An arginine in a loop just past a helix marked the site on the target, a zinc/iron-chelating domain-containing protein. Nearby lay a second arginine, a hydrophobic patch and a strand. The binder was an antibody Fv, numbered sequentially along each chain. All structures and binding effects here were computed, not observed.

Target: MRSCGSCTLCCKVLRVEALDKPAGAWCPSCRKGIGCEIYETRPGECRTFGCLWLADEQFPAEMKPERSKIVIALESGGGRVGVYVDPDTPTAWKRPETYAMLKRMAAVQAGRRGQVIVFIRDRAIAVLPDRDEDLGAANVAGKAIHYRQNMMTGRIEVEVTDSAAAPAA

Starting design: VH: EVQLVESGPGLVQPSQSLSITCTVSGFSLSDYAVHWVRQSPGKGLEWLGVIDGDDITLYNAAFISRLSITKDNSKSQVFFKMNSLQPNDTAVYYCDREGNDDDDMEYWGQGTLVTVSA VL: DVLMTQSPLSLPVSLGDQASISCRSSQTLRFFFGNNFLEWYLQKPGQSPKLLIYKASNRDYGVPDRFSGSGSGTDFTLKISRVEAEDLGVYYCFQDYALPYTFGGGTKLEIK

Folding the sequences together gives this model.
């Protein structure tokens, strides 16, 4: 049975609006290498977060976030695979075996009308079966990321909108 | 009981459009995706596309230029339209409801044969 | 596209025999939690296909336990421990891993 042990990386990489915590900065309630000091009273955003490495015992052992520098989460009922990268190692998601895994996730998500998004601080990068698409500073409040199939080419296209303009799919 | 019933024209002339209505019962179209599959002697079973509970569509790229899937939740109907039919589009066309475990197609209609005259 | 290759194309049996049908994909179908996005369907003569097995090894509701699915990654097997007359027809594997979703060419289970 997996446990976080000394891993506290999610307390760095996740944006937590309830605590006004930006992505990529350590949470003030986190004791690095030990755990969350407010675990029992943590915000809903942290309660609903699920680290894939913890949840799936068959996920590669070397993908433990403190080692891989990446937290992978299934979000929105499985509609998004969030790939949260430690900004101190911004290319960690591009290591060959890691990247190949993300491309397999993108292939599956495409048919389920789902997303694979890499987040590095405020940046978001969509990982698609055929390409990666840099979305700029789309990991901020008020932005929504939408996928749609191009009706002339059949390719999945990505659009960033302001949240008030359209609900996320 | 979950049921899907396809209603189509039977015979279509080349280059004309095909319209098939899938009428469903036993579930809400706002809760489940409906897939379209056809079966022909030459190409076997082919997945054509899907419309989900949120009206998001995906089409097989080989058909996307001539295929449209829409629905009316209040009538429990899904509408399949394909343009520019050719004789090799002769097939039995099915509508299918997804299972509870993703995109498996657990419930199938009886199918409707569409013949495109040569 | 993911190519789904079934063997044999035709499988003649006597009632009561064990039957084994193979499906191979041109790429891995294995995903999170050990799930393989591979289904088995049976199409009896004159009928629509019916789901037998989902995610490689799980029987759909009402499917007898003489049907079993196994395999992972690219190689999958459907076994019938004791063939009955109602099992005759064409068996298809199907992948819902990558677009476009694709079926195997079928295996006809028929009486010798």
């Amino acid at each position: 049975m997996r446990s976080c042990g000394s891993c506290t990386l999610c307390c760095k990489v996740l944006r937590v609006e309830a605590l006004d915590k930006p992505a990529g900065a350590w949470c003030p309630s986190c004791r690095k290498g030990i755990g969350c000091e407010i675990y029992e009273t943590r915000p809903g955003e942290c309660r609903t977060f699920g680290c894939l490495w913890l949840a799936d015992e068959q996920f590669p052992a070397e993908m433990k976030p403190e080692r891989s520098k990446i937290v992978i989460a299934l979000e929105s009922g499985g509609g998004r695979v969030g790939v949260y990268v430690d900004p101190d190692t911004p290319t960690a998601w591009k290591r060959p075996e890691t990247y190949a895994m993300l491309k397999r996730m993108a292939a599956v998500q495409a048919g389920r009308r789902g997303q694979v998004i890499v987040f590095i601080r405020d940046r978001a990068i969509a990982v698609l079966p055929d390409r990666d698409e840099d979305l700029g500073a789309a990991n901020v409040a008020g932005k929504a990321i939408h996928y749609r199939q191009n009706m002339m080419t059949g390719r999945i296209e990505v659009e960033v909108t302001d949240s008030a303009a359209a609900p996320a799919a | 009981e979950v049921q899907l019933v396809e209603s189509g024209p039977g015979l279509v002339q080349p280059s004309q459009s095909l319209s098939i209505t899938c009428t469903v019962s036993g579930f809400s179209l706002s809760d489940y995706a409906v897939h379209w599959v056809r079966q022909s002697p030459g190409k076997g079973l082919e997945w054509l596309g899907v419309i989900d509970g949120d009206d998001i569509t995906l089409y097989n790229a080989a058909f996307i230029s001539r295929l449209s899937i829409t629905k009316d939740n209040s009538k429990s109907q899904v509408f399949f339209k394909m343009n520019s039919l050719q004789p090799n589009d002769t097939a039995v066309y099915y509508c299918d409801r997804e299972g509870n475990d993703d995109d498996d197609m657990e419930y199938w209609g009886q199918g409707t044969l569409v013949t495109v005259s040569a | 596209d993911v190519l789904m290759t079934q063997s044999p194309l035709s499988l003649p049996v006597s009632l009561g025999d064990q039957a084994s049908i193979s499906c191979r994909s041109s790429q891995t179908l294995r995903f999170f939690f050990g799930n393989n996005f591979l289904e088995w369907y049976l199409q009896k003569p004159g009928q629509s296909p019916k789901l037998l097995i989902y995610k490689a090894s799980n029987r759909d509701y009402g499917v007898p336990d003489r049907f079993s699915g196994s395999g992972s990654g690219t190689d999958f097997t459907l076994k019938i421990s004791r063939v009955e007359a109602e099992d005759l027809g064409v068996y298809y594997c199907f992948q819902d891993y990558a677009l476009p979703y694709t079926f195997g060419g079928g295996t006809k289970l028929e009486i010798k």

At the start, heavy-chain aspartates paired with target R112 and R113, while light-chain F31, F32 and F33 covered the patch around target L52, F59 and M105.

## Round 1

Predicted affinity following heavy-chain I56→W turned out about the same, and the change was set aside. Isoleucine had touched only target R113, whereas the broad indole also reached Y147, R148 and Q149. Heavy-chain L58 lost contact with target R113 and Q149, possibly offsetting the gain.

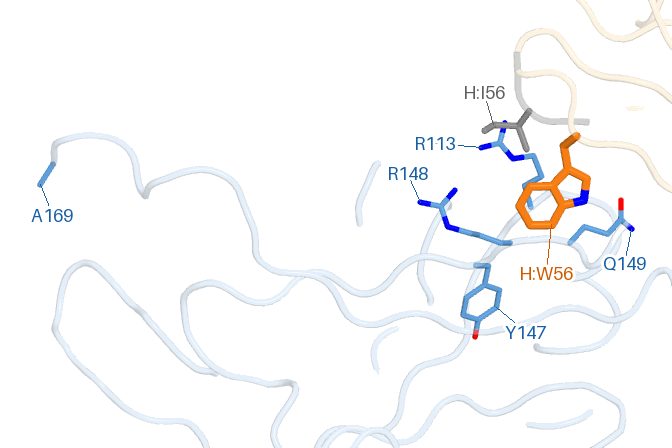
Heavy-chain I56→W beside target R113, Y147, R148 and Q149, with the old side chain gray, the new orange and target residues blue. Throughout, dashed lines are the polar contacts of just the one model drawn; the text counts only contacts that most of the models share.

## Round 2

Heavy-chain I56→W with light-chain A98→L was expected to strengthen binding, and both were kept. The tryptophan again reached the strand, while leucine rested on target A107 and V108, where alanine had only grazed A107. Since tryptophan alone had made little difference, this hydrophobic contact probably supplied the gain, perhaps with the tryptophan's help.

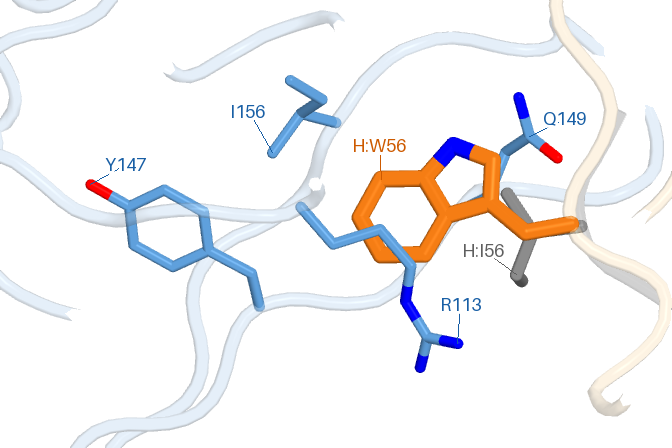
Heavy-chain I56→W near target R113, Y147, Q149 and I156, the old binder overlaid on the new pose.

## Round 3

When light-chain F33→G was introduced, predicted affinity rose, and the change was kept. Glycine gave up the ring's contacts with target L52, A55 and L74 but retained the backbone hydrogen bond to D56. Light-chain F31 gained target V81 and M105, suggesting that the loop settled better without this side chain.

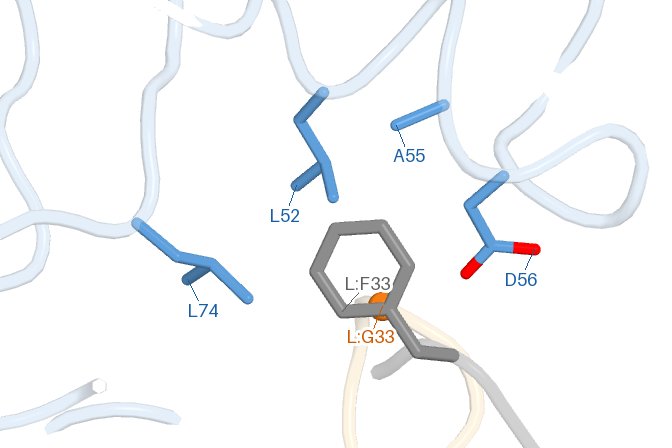
Light-chain F33→G beside target L52, A55, D56 and L74.

## Round 4

With light-chain F32→R, modelled binding deteriorated relative to the running best. Phenylalanine had lain against target L52, F59, M101 and M105, but arginine kept only L52. Its charge probably suited this nonpolar patch poorly.

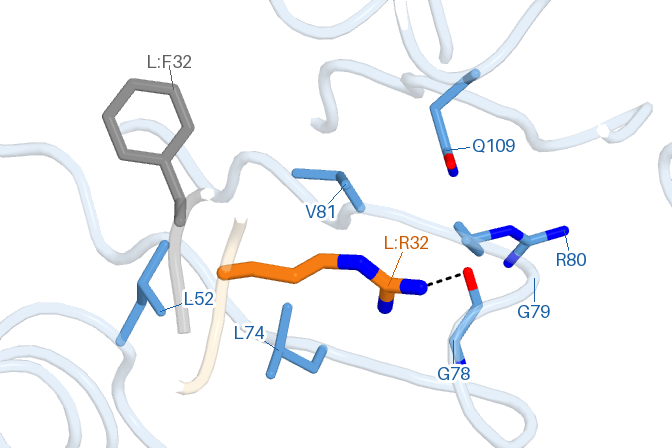
Light-chain F32→R near target L52, L74 and V81.

## Round 5

Checked in silico, light-chain F32→L looked neutral and was not kept. Leucine held target L52, F59 and M105 and traded M101 for L74, suggesting that an aliphatic side chain could stand in for the ring.

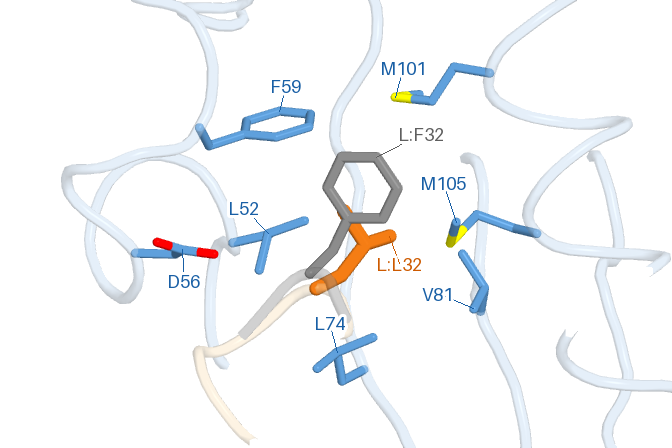
Light-chain F32→L among target L52, F59, L74 and M105.

## Round 6

Predicted affinity following light-chain G33→N turned out far lower. The backbone hydrogen bond to target D56 disappeared, and light-chain F31 left target V81. Asparagine may have disfavored the loop shape that glycine allowed.

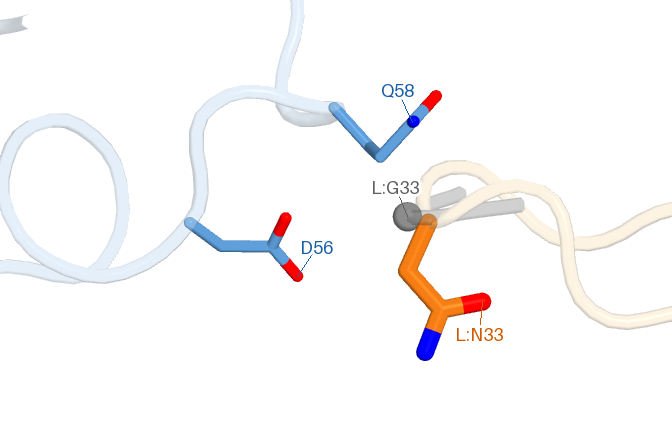
Light-chain G33→N near target D56 and Q58, the old binder overlaid on the new pose.

## Round 7

Heavy-chain L58→V and D103→V with light-chain F31→L were expected to weaken binding greatly. The shorter heavy-chain V58 no longer reached target G111, and heavy-chain V103 forfeited the salt bridge to target R113. Light-chain L31 kept target V108 but lost V81 and M105. Any of these losses could have contributed.

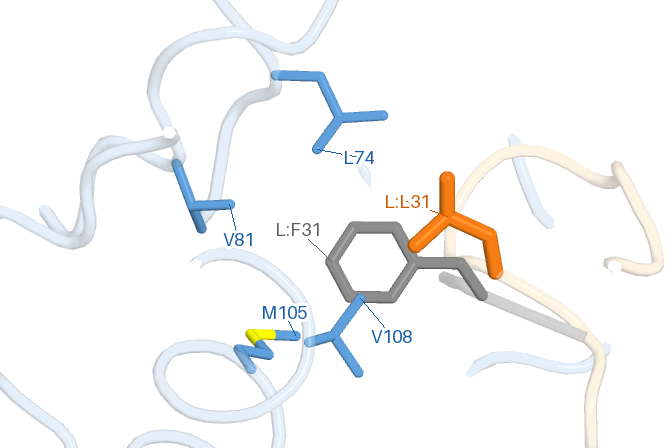
Light-chain F31→L beside target V81, M105 and V108.

## Round 8

When light-chain G34→D and Y97→F were introduced, predicted affinity fell. The aspartate only skimmed target Q58, and the phenylalanine added target R104 to its contact with V108. The binder shifted, and the salt bridge from light-chain R30 to target D56 broke, perhaps disturbed by the new negative charge.

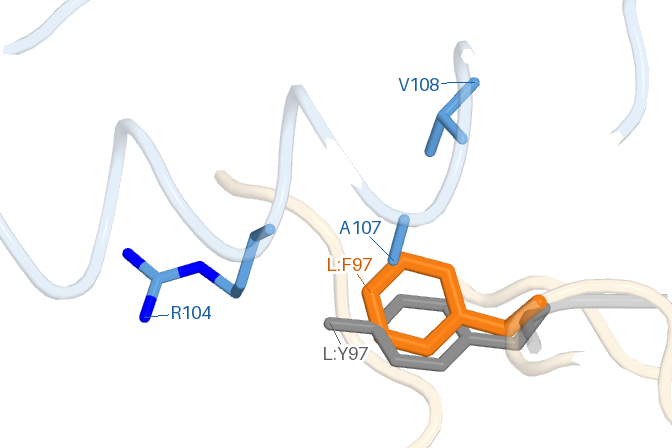
Light-chain Y97→F near target R104, A107 and V108, the old binder overlaid on the new pose.

## Round 9

With heavy-chain W56→M and M105→E plus light-chain G33→F, modelled binding deteriorated sharply. The new methionine lost target Y147 and R148 while gaining I156, and heavy-chain position 105 had no lasting contact before or after. Restoring the phenylalanine reversed round 3, which probably explained part of the drop.

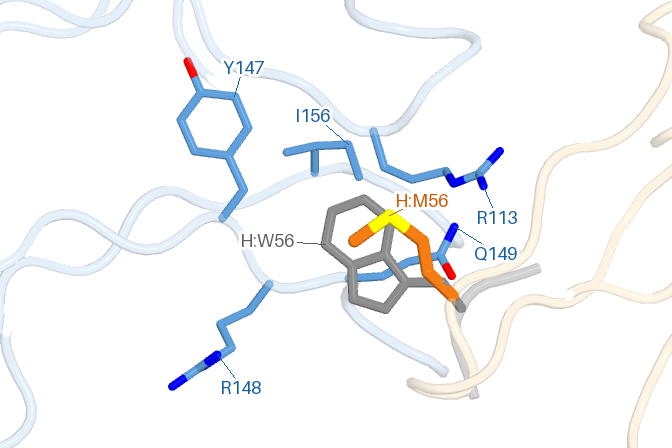
Heavy-chain W56→M beside target R113, Y147, R148, Q149 and I156.

## Round 10

In silico, heavy-chain T57→Y with light-chain Y101→A looked like an even trade, and neither was kept. The new tyrosine retained the backbone hydrogen bond to target Q149 and added packing against Q149, M151 and G154. Alanine lost the hydrogen bond to target G111, so the effects may have cancelled.

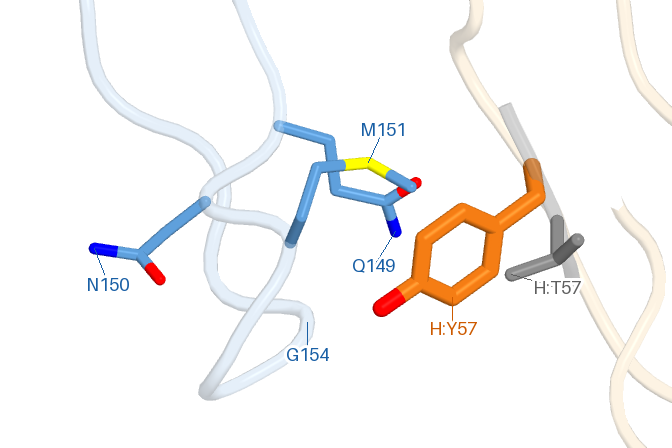
Heavy-chain T57→Y beside target Q149, M151 and G154.

## Round 11

Predicted affinity following heavy-chain D52→N and G99→K with light-chain F32→P turned out higher, and all three were kept. Asparagine stayed against target R113 without the salt bridge, and lysine made no stable target contact. Proline held target L52, F59 and M105 but lost M101. The contacts did not explain the gain, although proline may have stiffened the loop.

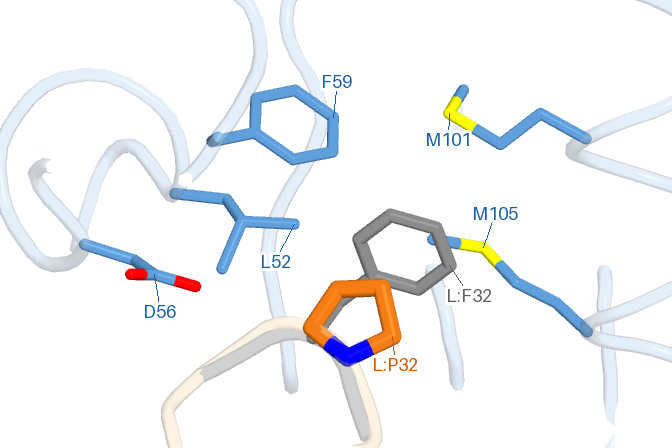
Light-chain F32→P among target L52, F59, M101 and M105.

## Round 12

Heavy-chain W56→Y with light-chain L98→S and L99→S was expected to weaken binding substantially. Tyrosine kept the tryptophan's partners except target I156. The small, polar serines all but abandoned target A107, V108 and G111, a plausible but unisolated cause.

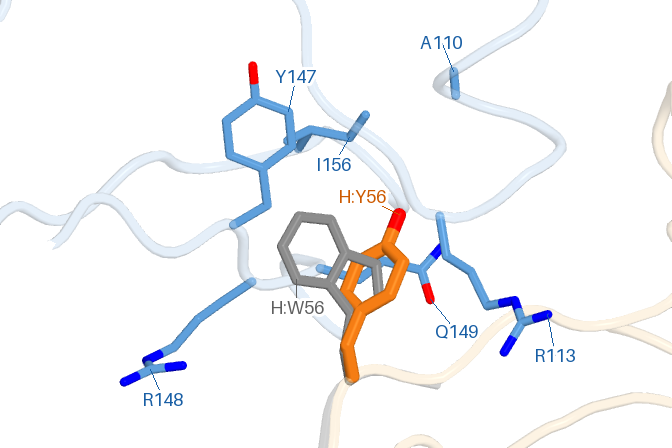
Heavy-chain W56→Y near target R113, Y147 and I156, the old binder overlaid on the new pose.

## Round 13

When light-chain Y97→F was introduced alone, predicted affinity roughly held, and tyrosine was retained. Both rings rested on target V108, so the hydroxyl seemed dispensable. This pointed to light-chain G34→D as the liability in round 8, though the running best had since changed.

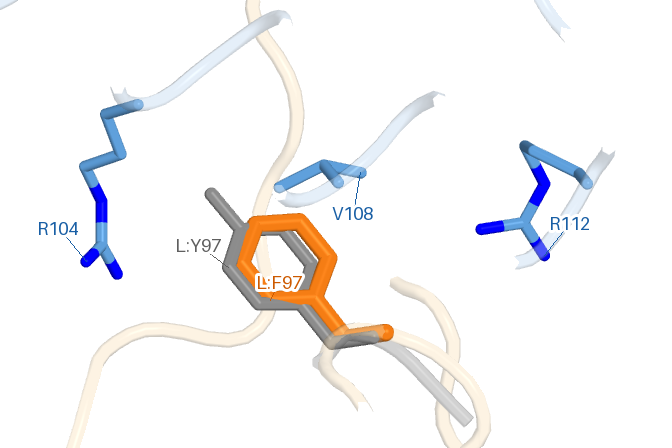
Light-chain Y97→F beside target R104, V108 and R112.

## Round 14

With heavy-chain D103→H and light-chain F37→Y and L98→W, modelled binding deteriorated steeply. Histidine lost the aspartate's faint contacts, and tyrosine added target V108 to R112. Tryptophan kept target A107 but lost V108. The binder moved, drawing heavy-chain W56 off target Y147 and R148, possibly because the added bulk crowded the helix.

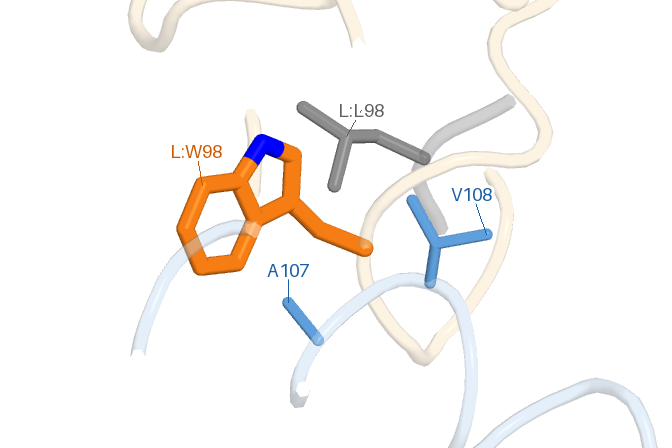
Light-chain L98→W beside target A107 and V108.

## Round 15

Checked in silico, light-chain G33→P with F37→N looked like a downgrade. Proline touched target L52, A55 and D56 but, having no amide hydrogen, could not donate a backbone hydrogen bond, and the bond to D56 vanished. Asparagine scarcely reached target R112, which the ring had covered. Either loss could have mattered.

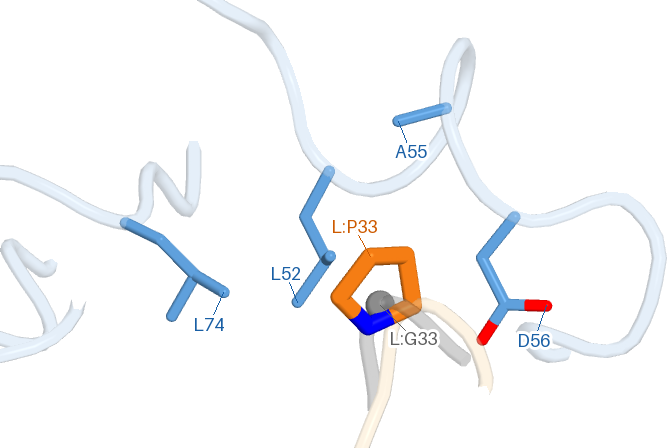
Light-chain G33→P beside target L52, A55 and D56.

## Round 16

Predicted affinity following heavy-chain D54→E and light-chain F31→Y turned out lower. The longer glutamate preserved the salt bridge to target R113, but heavy-chain N52 lost touch with that arginine. Tyrosine held target M105 and V108 yet lost V81, perhaps because its hydroxyl fitted the nonpolar surface poorly.

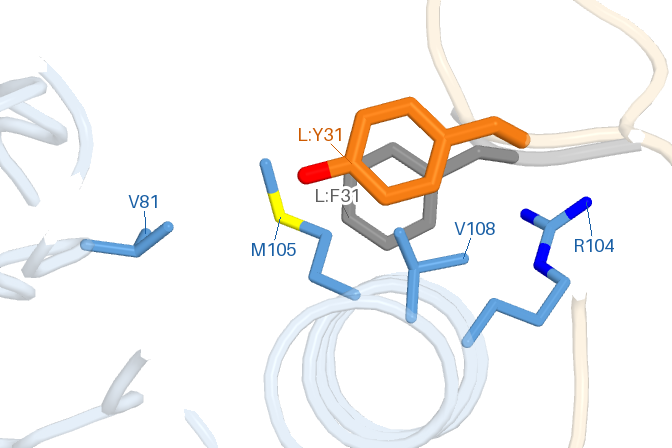
Light-chain F31→Y near target V81, M105 and V108, the old binder overlaid on the new pose.

## Round 17

Heavy-chain W56→Q with light-chain F37→Q and Y97→M was expected to weaken binding severely. Heavy-chain Q56 kept only target R113, and light-chain Q37 merely brushed target R112, while methionine still met V108. Losing broad rings beside both arginines was the likeliest explanation.

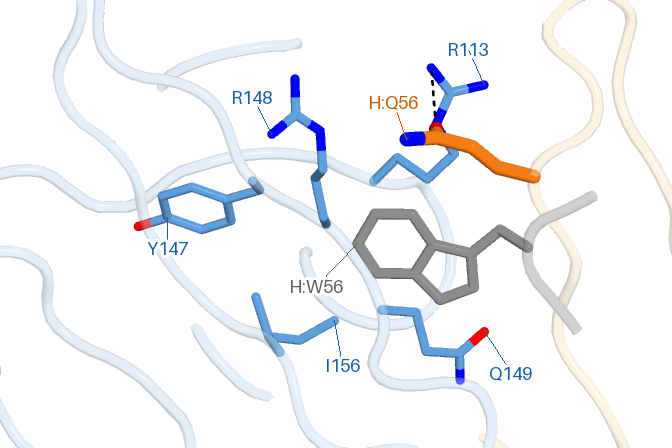
Heavy-chain W56→Q beside target R113, Y147, R148, Q149 and I156.

## The final design

The overall best came from round 11 and carried heavy-chain D52→N, I56→W and G99→K with light-chain F32→P, F33→G and A98→L. It was predicted to bind far better than the start, with a confidently modelled interface.

Final design: VH: EVQLVESGPGLVQPSQSLSITCTVSGFSLSDYAVHWVRQSPGKGLEWLGVINGDDWTLYNAAFISRLSITKDNSKSQVFFKMNSLQPNDTAVYYCDREKNDDDDMEYWGQGTLVTVSA VL: DVLMTQSPLSLPVSLGDQASISCRSSQTLRFPGGNNFLEWYLQKPGQSPKLLIYKASNRDYGVPDRFSGSGSGTDFTLKISRVEAEDLGVYYCFQDYLLPYTFGGGTKLEIK

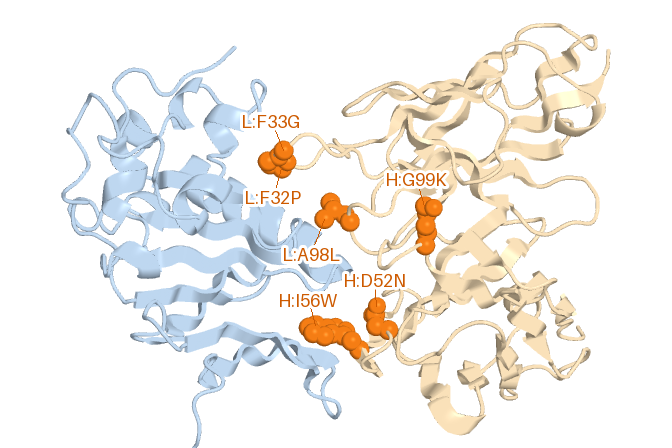
The final complex, with the target pale blue, the binder pale orange and side chains that differ from the start as orange spheres.

The predictions favored an aromatic ring and an acid beside each target arginine. Heavy-chain W56 spanned target R113 and the strand while heavy-chain D54 supplied a salt bridge, and light-chain F37 and D96 flanked target R112. Along the target helix, they favored leucine at light-chain 98 and accepted tyrosine or phenylalanine at light-chain 97. At the hydrophobic patch, they favored light-chain F31, a nonpolar residue at light-chain 32, and light-chain G33 with its backbone bonded to target D56.

The predictions disfavored arginine at light-chain 32 and asparagine or phenylalanine at light-chain 33. On the weaker evidence of combined changes, they also argued against serine or tryptophan at light-chain 98, and against replacing the rings beside the arginines with polar amides.